Antibody recognition of a rhodanese-like domain

The target was a rhodanese-like domain-containing protein from Actinomycetota: MTDWEHPADAATAAGYFSARLACETDCADVAVARADPDLGGRLVVIDARSADAYAAGHLPGAVRLPEPTVESLAAFGDDALLVTYCWGPHCNGATKLASRIAALGFGVREMLGGVWGWQQEGFELETQS

The starting antibody Fv, with its heavy chain (HC) and light chain (LC) each numbered sequentially, was: VH: EVQLQESGPSLVKPSQTLSLTCSVTGDSVSSHQRSWIRKFPGNKLEYMGYINKKGVLFYHPSLKSRISITRDTSKNQYYLQLNSVTTEDTATYYCASERHGVWGAGTTVTVSS VL: DIVLTQSPATLSVTPGDSVSLSCRASQSVNRRLHWYQQKSHESPRLLIKYATSLASGIPSRFSGSGSGTDFTLSINSVETEDFGMYFCQQRYSVPSTFGGGTKLEIK

Computed backbone of the complex, before any changes:
Amino acid sequence: MTDWEHPADAATAAGYFSARLACETDCADVAVARADPDLGGRLVVIDARSADAYAAGHLPGAVRLPEPTVESLAAFGDDALLVTYCWGPHCNGATKLASRIAALGFGVREMLGGVWGWQQEGFELETQS
Amino acid sequence: EVQLQESGPSLVKPSQTLSLTCSVTGDSVSSHQRSWIRKFPGNKLEYMGYINKKGVLFYHPSLKSRISITRDTSKNQYYLQLNSVTTEDTATYYCASERHGVWGAGTTVTVSS
Amino acid sequence: DIVLTQSPATLSVTPGDSVSLSCRASQSVNRRLHWYQQKSHESPRLLIKYATSLASGIPSRFSGSGSGTDFTLSINSVETEDFGMYFCQQRYSVPSTFGGGTKLEIK
Repeated sequence: MTDWEHPADAATAAGYFSARLACETDCADVAVARADPDLGGRLVVIDARSADAYAAGHLPGAVRLPEPTVESLAAFGDDALLVTYCWGPHCNGATKLASRIAALGFGVREMLGGVWGWQQEGFELETQS
Repeated sequence: EVQLQESGPSLVKPSQTLSLTCSVTGDSVSSHQRSWIRKFPGNKLEYMGYINKKGVLFYHPSLKSRISITRDTSKNQYYLQLNSVTTEDTATYYCASERHGVWGAGTTVTVSS
Repeated sequence: DIVLTQSPATLSVTPGDSVSLSCRASQSVNRRLHWYQQKSHESPRLLIKYATSLASGIPSRFSGSGSGTDFTLSINSVETEDFGMYFCQQRYSVPSTFGGGTKLEIK
């Protein structure tokens, strides 16, 4: 049960939410970045789901990277902006993948909402590139 | 403003090692991925390889047994070595910083006896 | 390796004409396709990055379009300084590869 009487102090909460903003993004912001003439080419949207789920429908231009390595991440180029996603709020696959990417020394954000959030915004999925 | 300049011999004998230097100005050589690209007679371009800011190397598979890319942060330079050259290695060699869209002026290397 | 096929090999035009140059990839490169101009005895000059983004200092008569496998470089009202070689590069998959080029020449 939430302890409504004792939230974190303001300094703790500010630090936590600032870190979340630095590590997360949302579906609308990803859609805007995809349309941007410069950011869109730099964006690498990584589907953390299974190969079957990916084949059935994924974010436009998304790729799978189930086993990231320094070499495979470096292959995207030094200007790449990495974003992970999964099914939706109940799936932590994108968080786990982002953690592995960050541990290898690469910047990364998680897209909140996953495929579910993407479709709730009215955006379409792609089945083949 | 990032600038790149190749230097090295213009003539190399077959079976020798081709060694080229790229001097970088305007930023640190380790700040970005640095590559070597060559252009053959007939205008065909070949991406030879890179060293990225973390020191990770990529070499074109056809060159992997003969190529070495290194860097020296104290001199702000990076280097190409290509071992056991043949006349088929005659080309104009470019160093490049692709993030900036900047290539060196190129240096033509002829491999001939 | 991803093969980039440029067409036509040569394009002869009069200054003031508008032209389109094609680059086709053997598999998707998303938007990671770049266009360069190279004049005789000069280093390549980046024109378009990420298929559509005009590089710094490049005149607005140049534009790029496409995504996936089919890409176009357009020059609206060709000027005399535009004649030379044009080539595309993909940086989607290693090894990075280049197209064979299109020579833009005066008619």

All structures and binding effects described here are model predictions, and experiments might show something different.

The starting Fv served as the template for the first variant, LC R31->Q. This CDR-L1 arginine donated hydrogen bonds to the backbone of target R34, D36 and P37 and lay against target G40. Predicted affinity decreased sharply, and the variant could not be placed on the target with confidence. Glutamine is also a donor, but it is shorter and neutral, and probably could not span the carbonyls reached by the guanidinium group.

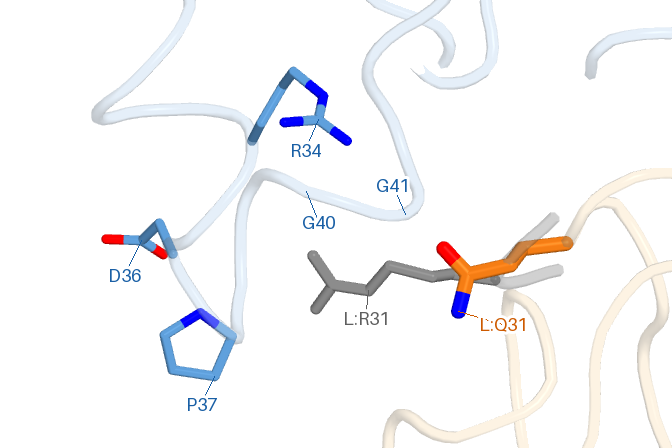
LC R31->Q beside target R34, D36, P37 and G40, with the old side chain in gray, the new one in orange and target residues in blue. The close-ups each come from a single predicted structure, whose polar contacts are dashed; only those that persist from model to model count as bonds in the text.

In CDR-L2, LC S53 rested against target P37. The mutation LC S53->L was predicted to weaken binding greatly, and no reliable binding mode emerged. Although leucine can make a good hydrophobic partner for proline, its branched side chain may have needed more room than this site offered.

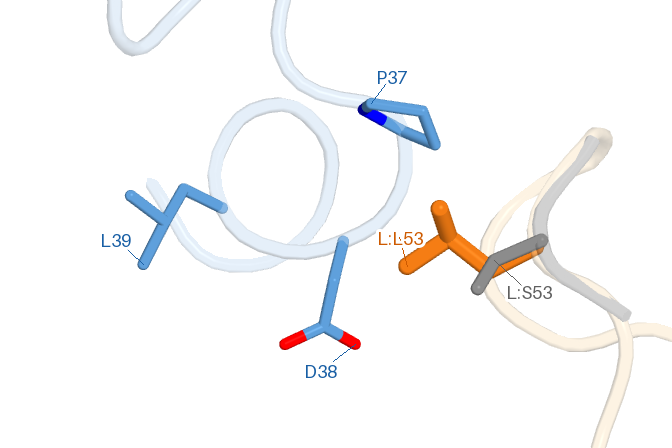
LC S53->L, superimposed on the template's pose, with target P37, D38 and L39.

LC Y50->L replaced a CDR-L2 tyrosine that lay across target G41 and R42 and formed a hydrogen bond with target D79. The mutation was predicted to destabilize the complex severely, leaving its geometry uncertain. Glycine exposes the main chain to close approach by a flat ring. Leucine presumably fitted that surface less well, and it had no hydroxyl to offer the aspartate.

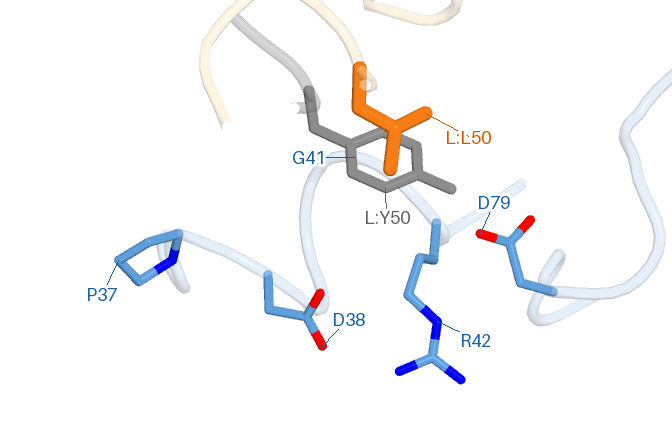
LC Y50->L with target G41, R42 and D79.

HC Q33, in CDR-H1, touched target D78 and made a backbone hydrogen bond to it. With HC Q33->D, predicted affinity was essentially unchanged, and the template was retained. The aspartate kept both interactions but brought a like charge close to D78. Elsewhere, HC N52, K53 and V56 gained contacts with target A74, D78 and E71, respectively, while LC K49 lost its salt bridge to target D38. These gains and costs may have roughly cancelled.

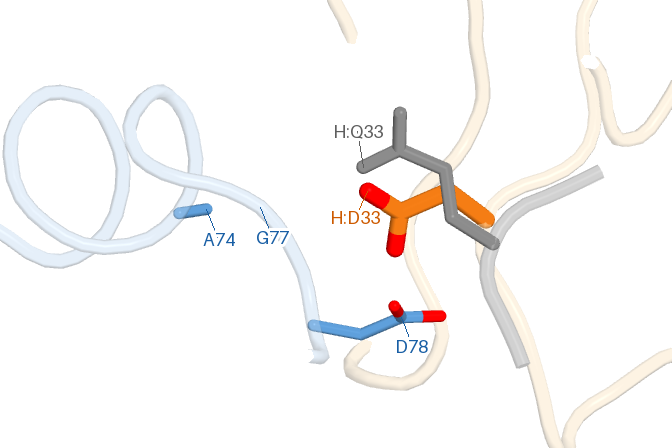
HC Q33->D with target A74, G77 and D78.

LC R31->D reversed the charge of the residue that bonded to the backbone of target R34, D36 and P37. A large decrease in predicted affinity followed, with no dependable model of the complex. A carboxylate cannot donate hydrogen bonds to carbonyls and would face an already acidic segment. Together with the glutamine result, this suggested a need for a long, positively charged donor.

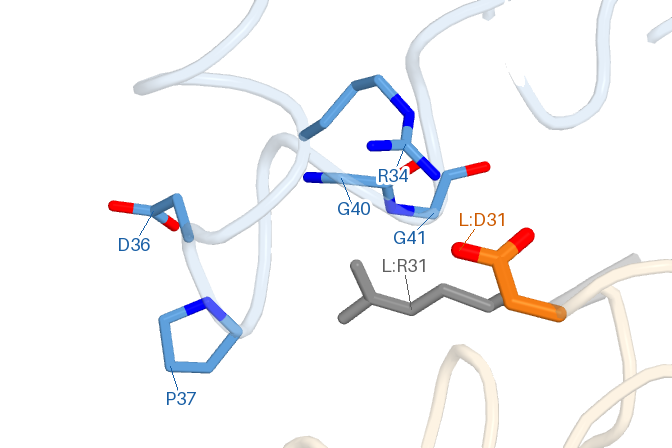
LC R31->D, overlaid on the template's pose, with target R34, D36, P37 and G40.

The next variant, LC Y50->K, put a flexible cation in place of the ring that covered target G41 and R42 and bonded to target D79. It was predicted to weaken binding substantially, and its orientation on the target was unresolved. Lysine could in principle pair with D79, but it lacks a flat face and would also bring positive charge toward R42.

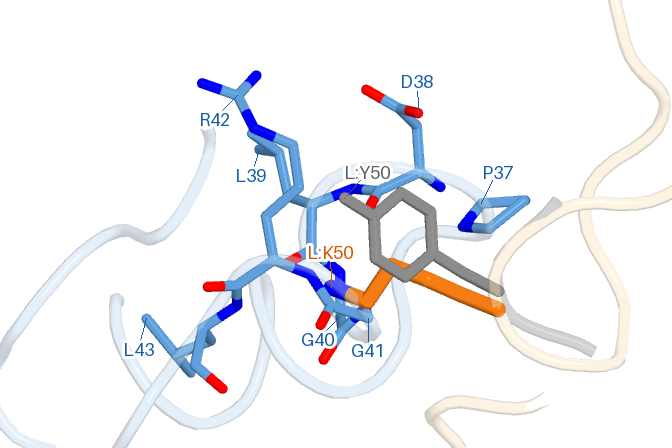
LC Y50->K, placed on the template's pose, with target D38, G40, G41 and R42.

LC R32->Y altered a CDR-L1 arginine that formed hydrogen bonds to the backbone of target R42 and F76 and a salt bridge with target D79. Predicted affinity decreased steeply, and no convincing complex was obtained. A rigid, neutral phenol probably could not reproduce the way arginine bridged separate stretches of target backbone while complementing a nearby acid.

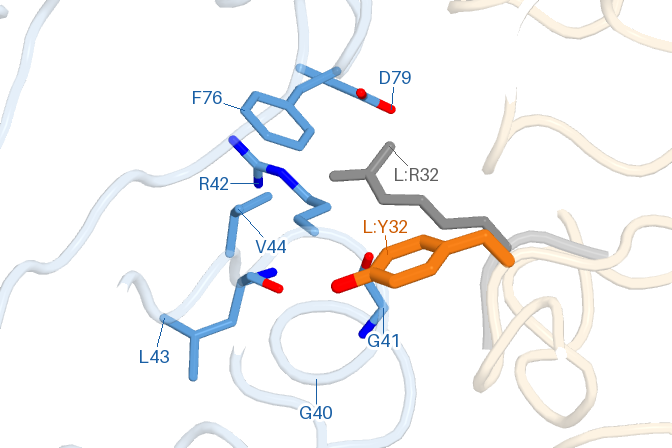
LC R32->Y, superimposed on the template's pose, with target R42, F76 and D79.

With LC Y50->H, a smaller aromatic ring took the place of the tyrosine contacting target G41, R42 and D79. This mutation was predicted to destabilize the complex markedly, and the binding mode became uncertain. Aromatic character alone was apparently insufficient, perhaps because imidazole covers less surface and cannot reach as far as the tyrosine hydroxyl.

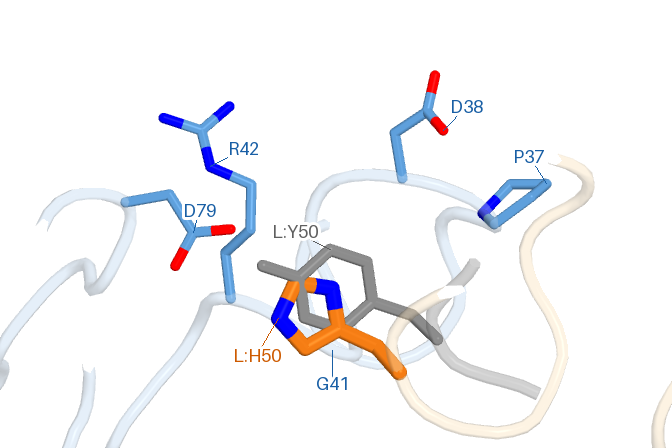
LC Y50->H with target G41, R42 and D79.

LC S53->Y exchanged the serine beside target P37 for an aromatic residue. Predicted affinity showed a large decrease, and the Fv had no well-defined position on the target. Tyrosine often stacks favorably on proline, but both it and leucine had now fared poorly here. Limited space was the simplest explanation for the pair.

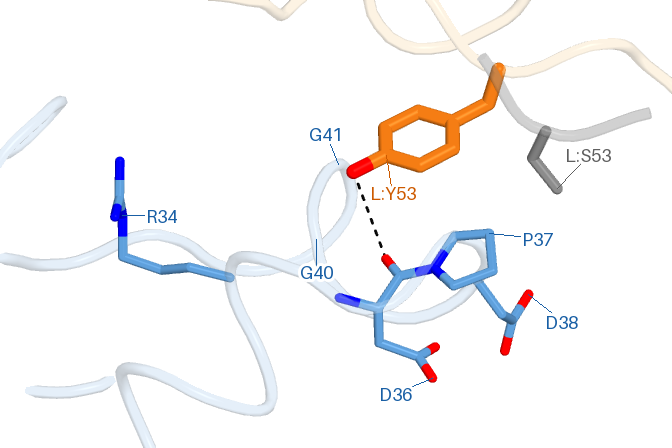
LC S53->Y with target D36, P37, D38 and G41.

LC S28->D introduced a negative charge at a CDR-L1 position that had no consistent contact with the target. The mutation was predicted to weaken binding severely, without yielding a trustworthy pose. The serine's contacts did not explain this result. An effect on local electrostatics, or on the loop carrying LC R31 and R32, was possible but remained conjecture.

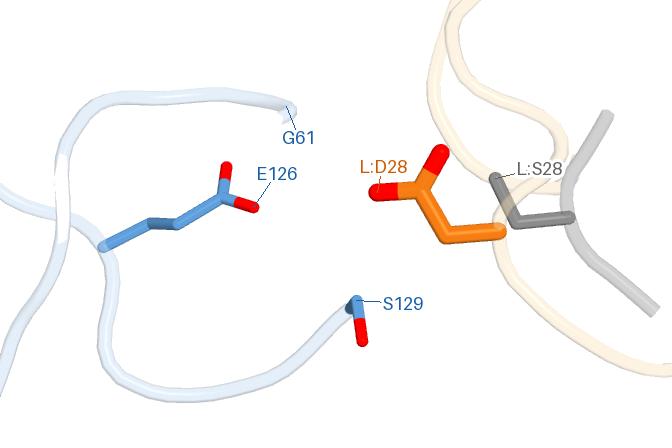
LC S28->D with target G61, E126 and S129.

In CDR-L3, LC Y92 only grazed target V63 and A75. LC Y92->W was predicted to strengthen binding, and this variant became the template. The tryptophan packed against target V63 and F76, while HC V56 gained a contact with target E71. The larger indole probably buried hydrophobic surface that the tyrosine had left poorly covered.

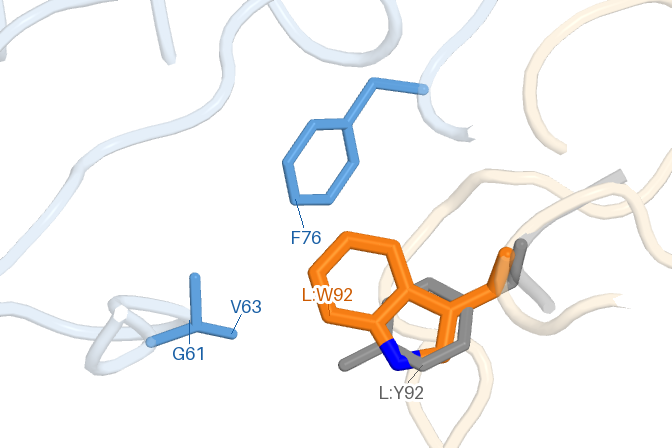
LC Y92->W with target G61, V63 and F76.

LC Y50->K was then examined in the template containing LC W92, where the tyrosine still lay on target G41 and R42 and bonded to target D79. Predicted affinity again decreased greatly, and the complex could not be modelled reliably. The added packing in CDR-L3 apparently did not make up for losing the tyrosine.

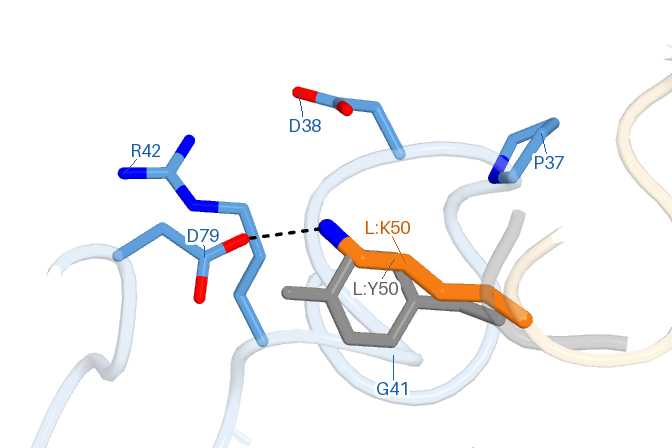
LC Y50->K in the LC W92 background, with target G41, R42 and D79.

HC V56->I added a methylene group to a CDR-H2 residue that contacted V70 and E71 on a target helix. It made no appreciable difference to predicted affinity, so valine stayed in the template. Isoleucine preserved the contact with V70 but lost that with E71. The site seemed to accept either beta-branched residue without rewarding the extra bulk.

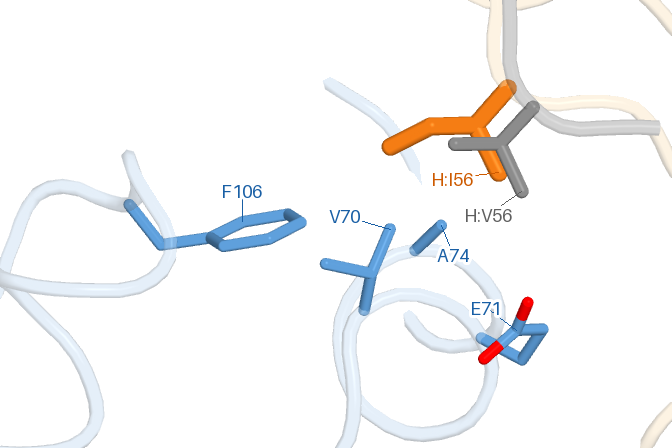
HC V56->I with target V70, E71, A74 and F106.

HC Q33->R placed a longer, basic side chain at the position that made a backbone hydrogen bond to target D78. Predicted affinity increased, and the mutation joined LC W92 in the template. The arginine retained that bond and added one to the backbone of target A74. HC R99 also no longer lay close to the like charge of target R42. A74 sits near the end of a helix, where carbonyls are often available, and reaching one with a cationic donor probably contributed to the gain.

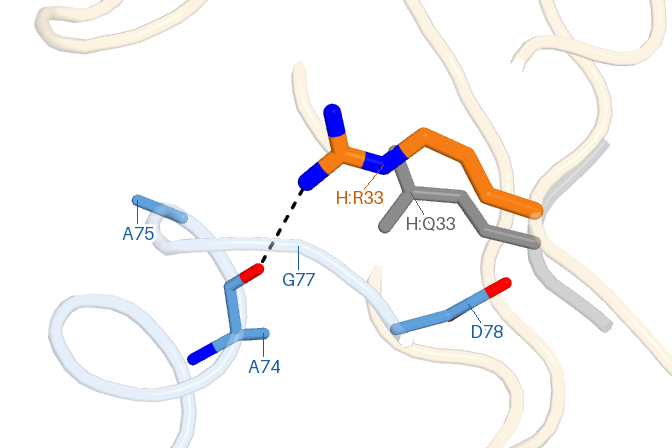
HC Q33->R with target A74, A75, G77 and D78.

In this template, LC Y50 still covered target G41 and R42, though it showed no hydrogen bond to target D79. LC Y50->D was predicted to destabilize the complex strongly. The aspartate touched G41, lost R42 and sat near the negative charge of D79. LC R32 gained a salt bridge to D79 but lost its bond to the R42 backbone, and LC R31 lost its bonds to the backbone of target D36 and P37. Beyond the likely repulsion, this suggested that the tyrosine ring helped hold the neighboring arginines in register with the target.

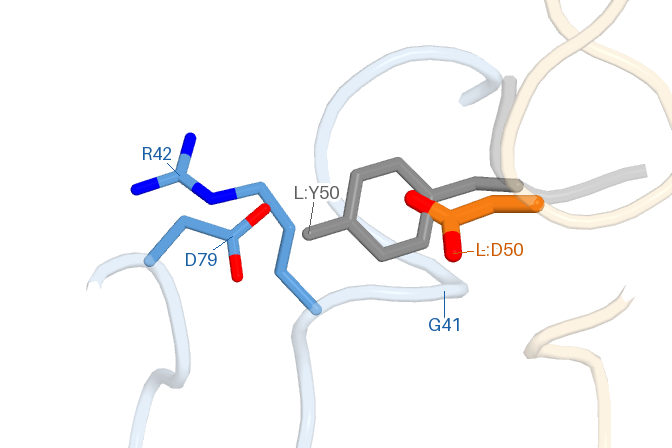
LC Y50->D with target G41, R42 and D79.

HC R33->H replaced the arginine that bonded to target A74 and D78 through backbone groups. A pronounced decrease in predicted affinity resulted, and no credible pose was found. Histidine probably could not reach the A74 carbonyl. That alone did not account for the size of the effect, since glutamine and aspartate had been tolerated in the starting Fv without this bond. The rigid ring may also have fitted poorly.

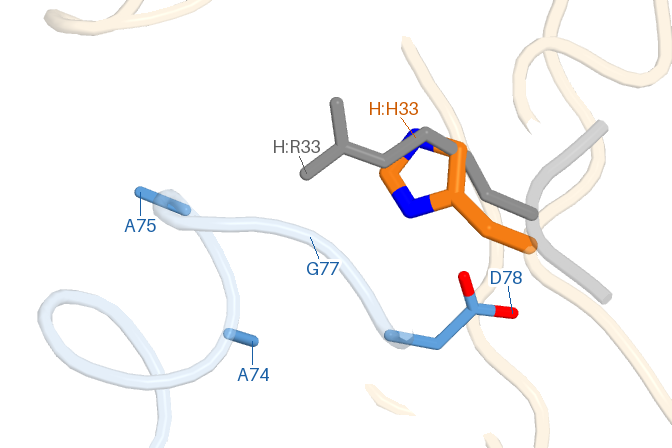
HC R33->H with target A74, A75, G77 and D78.

LC T52, in CDR-L2, made only marginal contact with target P37. The mutation LC T52->R was predicted to stabilize the complex and was carried forward. The arginine packed against P37, and the adjacent LC S53 regained contact with that proline while losing a hydrogen bond to target D38. Better coverage of the proline ring was the likely benefit. Positive charge may also have suited the nearby target D36 and D38, although the new arginine formed no salt bridge.

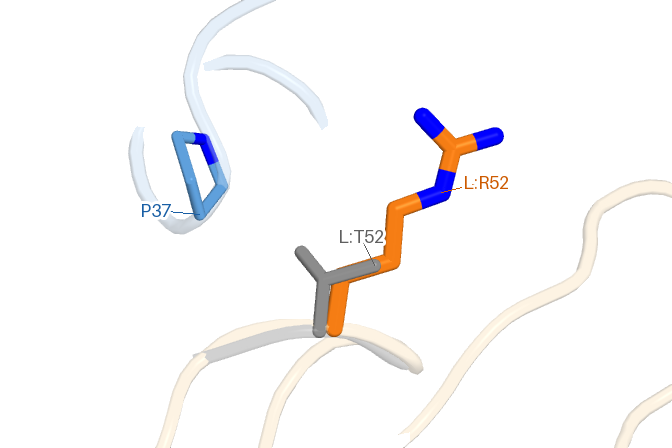
LC T52->R with target P37.

The best design combined LC Y92->W, HC Q33->R and LC T52->R. Its interface was modelled with confidence, and its predicted affinity was far higher than that of the starting Fv.

Its sequence was: VH: EVQLQESGPSLVKPSQTLSLTCSVTGDSVSSHRRSWIRKFPGNKLEYMGYINKKGVLFYHPSLKSRISITRDTSKNQYYLQLNSVTTEDTATYYCASERHGVWGAGTTVTVSS VL: DIVLTQSPATLSVTPGDSVSLSCRASQSVNRRLHWYQQKSHESPRLLIKYARSLASGIPSRFSGSGSGTDFTLSINSVETEDFGMYFCQQRWSVPSTFGGGTKLEIK

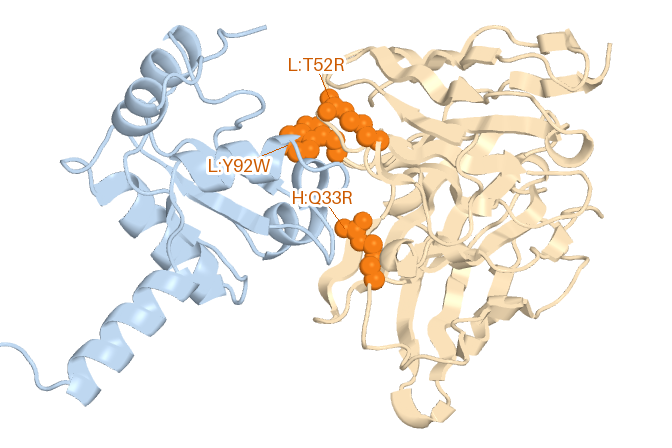
The final complex, with the target in pale blue, the Fv in pale orange and side chains that differ from the start as orange spheres.

Overall, the predictions favored long, cationic hydrogen-bond donors directed at the target's exposed backbone. In the final model, LC R31 engaged target R34, D36 and P37, LC R32 engaged target G41, R42 and F76, and HC R33 engaged target A74, A75 and D78. Additional backbone bonds ran from LC N30 to target G61 and from HC K54 to target G105, and LC K49 paired with target D38, although none of these antibody residues was varied.

The preferred packing residues were specific to each site. Tyrosine at LC 50 covered target G41 and R42 and could bond to D79, while tryptophan at LC 92 covered target V63 and F76. Target P37 was best served by arginine at LC 52 beside a small serine at LC 53, and either valine or isoleucine at HC 56 suited target V70.

The predictions argued against replacing LC R31, R32 or Y50, adding bulk at LC 53, or placing histidine at HC 33. Aspartate was disfavored at LC 28, 31 and 50, though tolerated at HC 33. What they rewarded was a larger side chain that reached nearby hydrophobic surface or a backbone carbonyl while leaving the central light-chain arginines and tyrosine in place.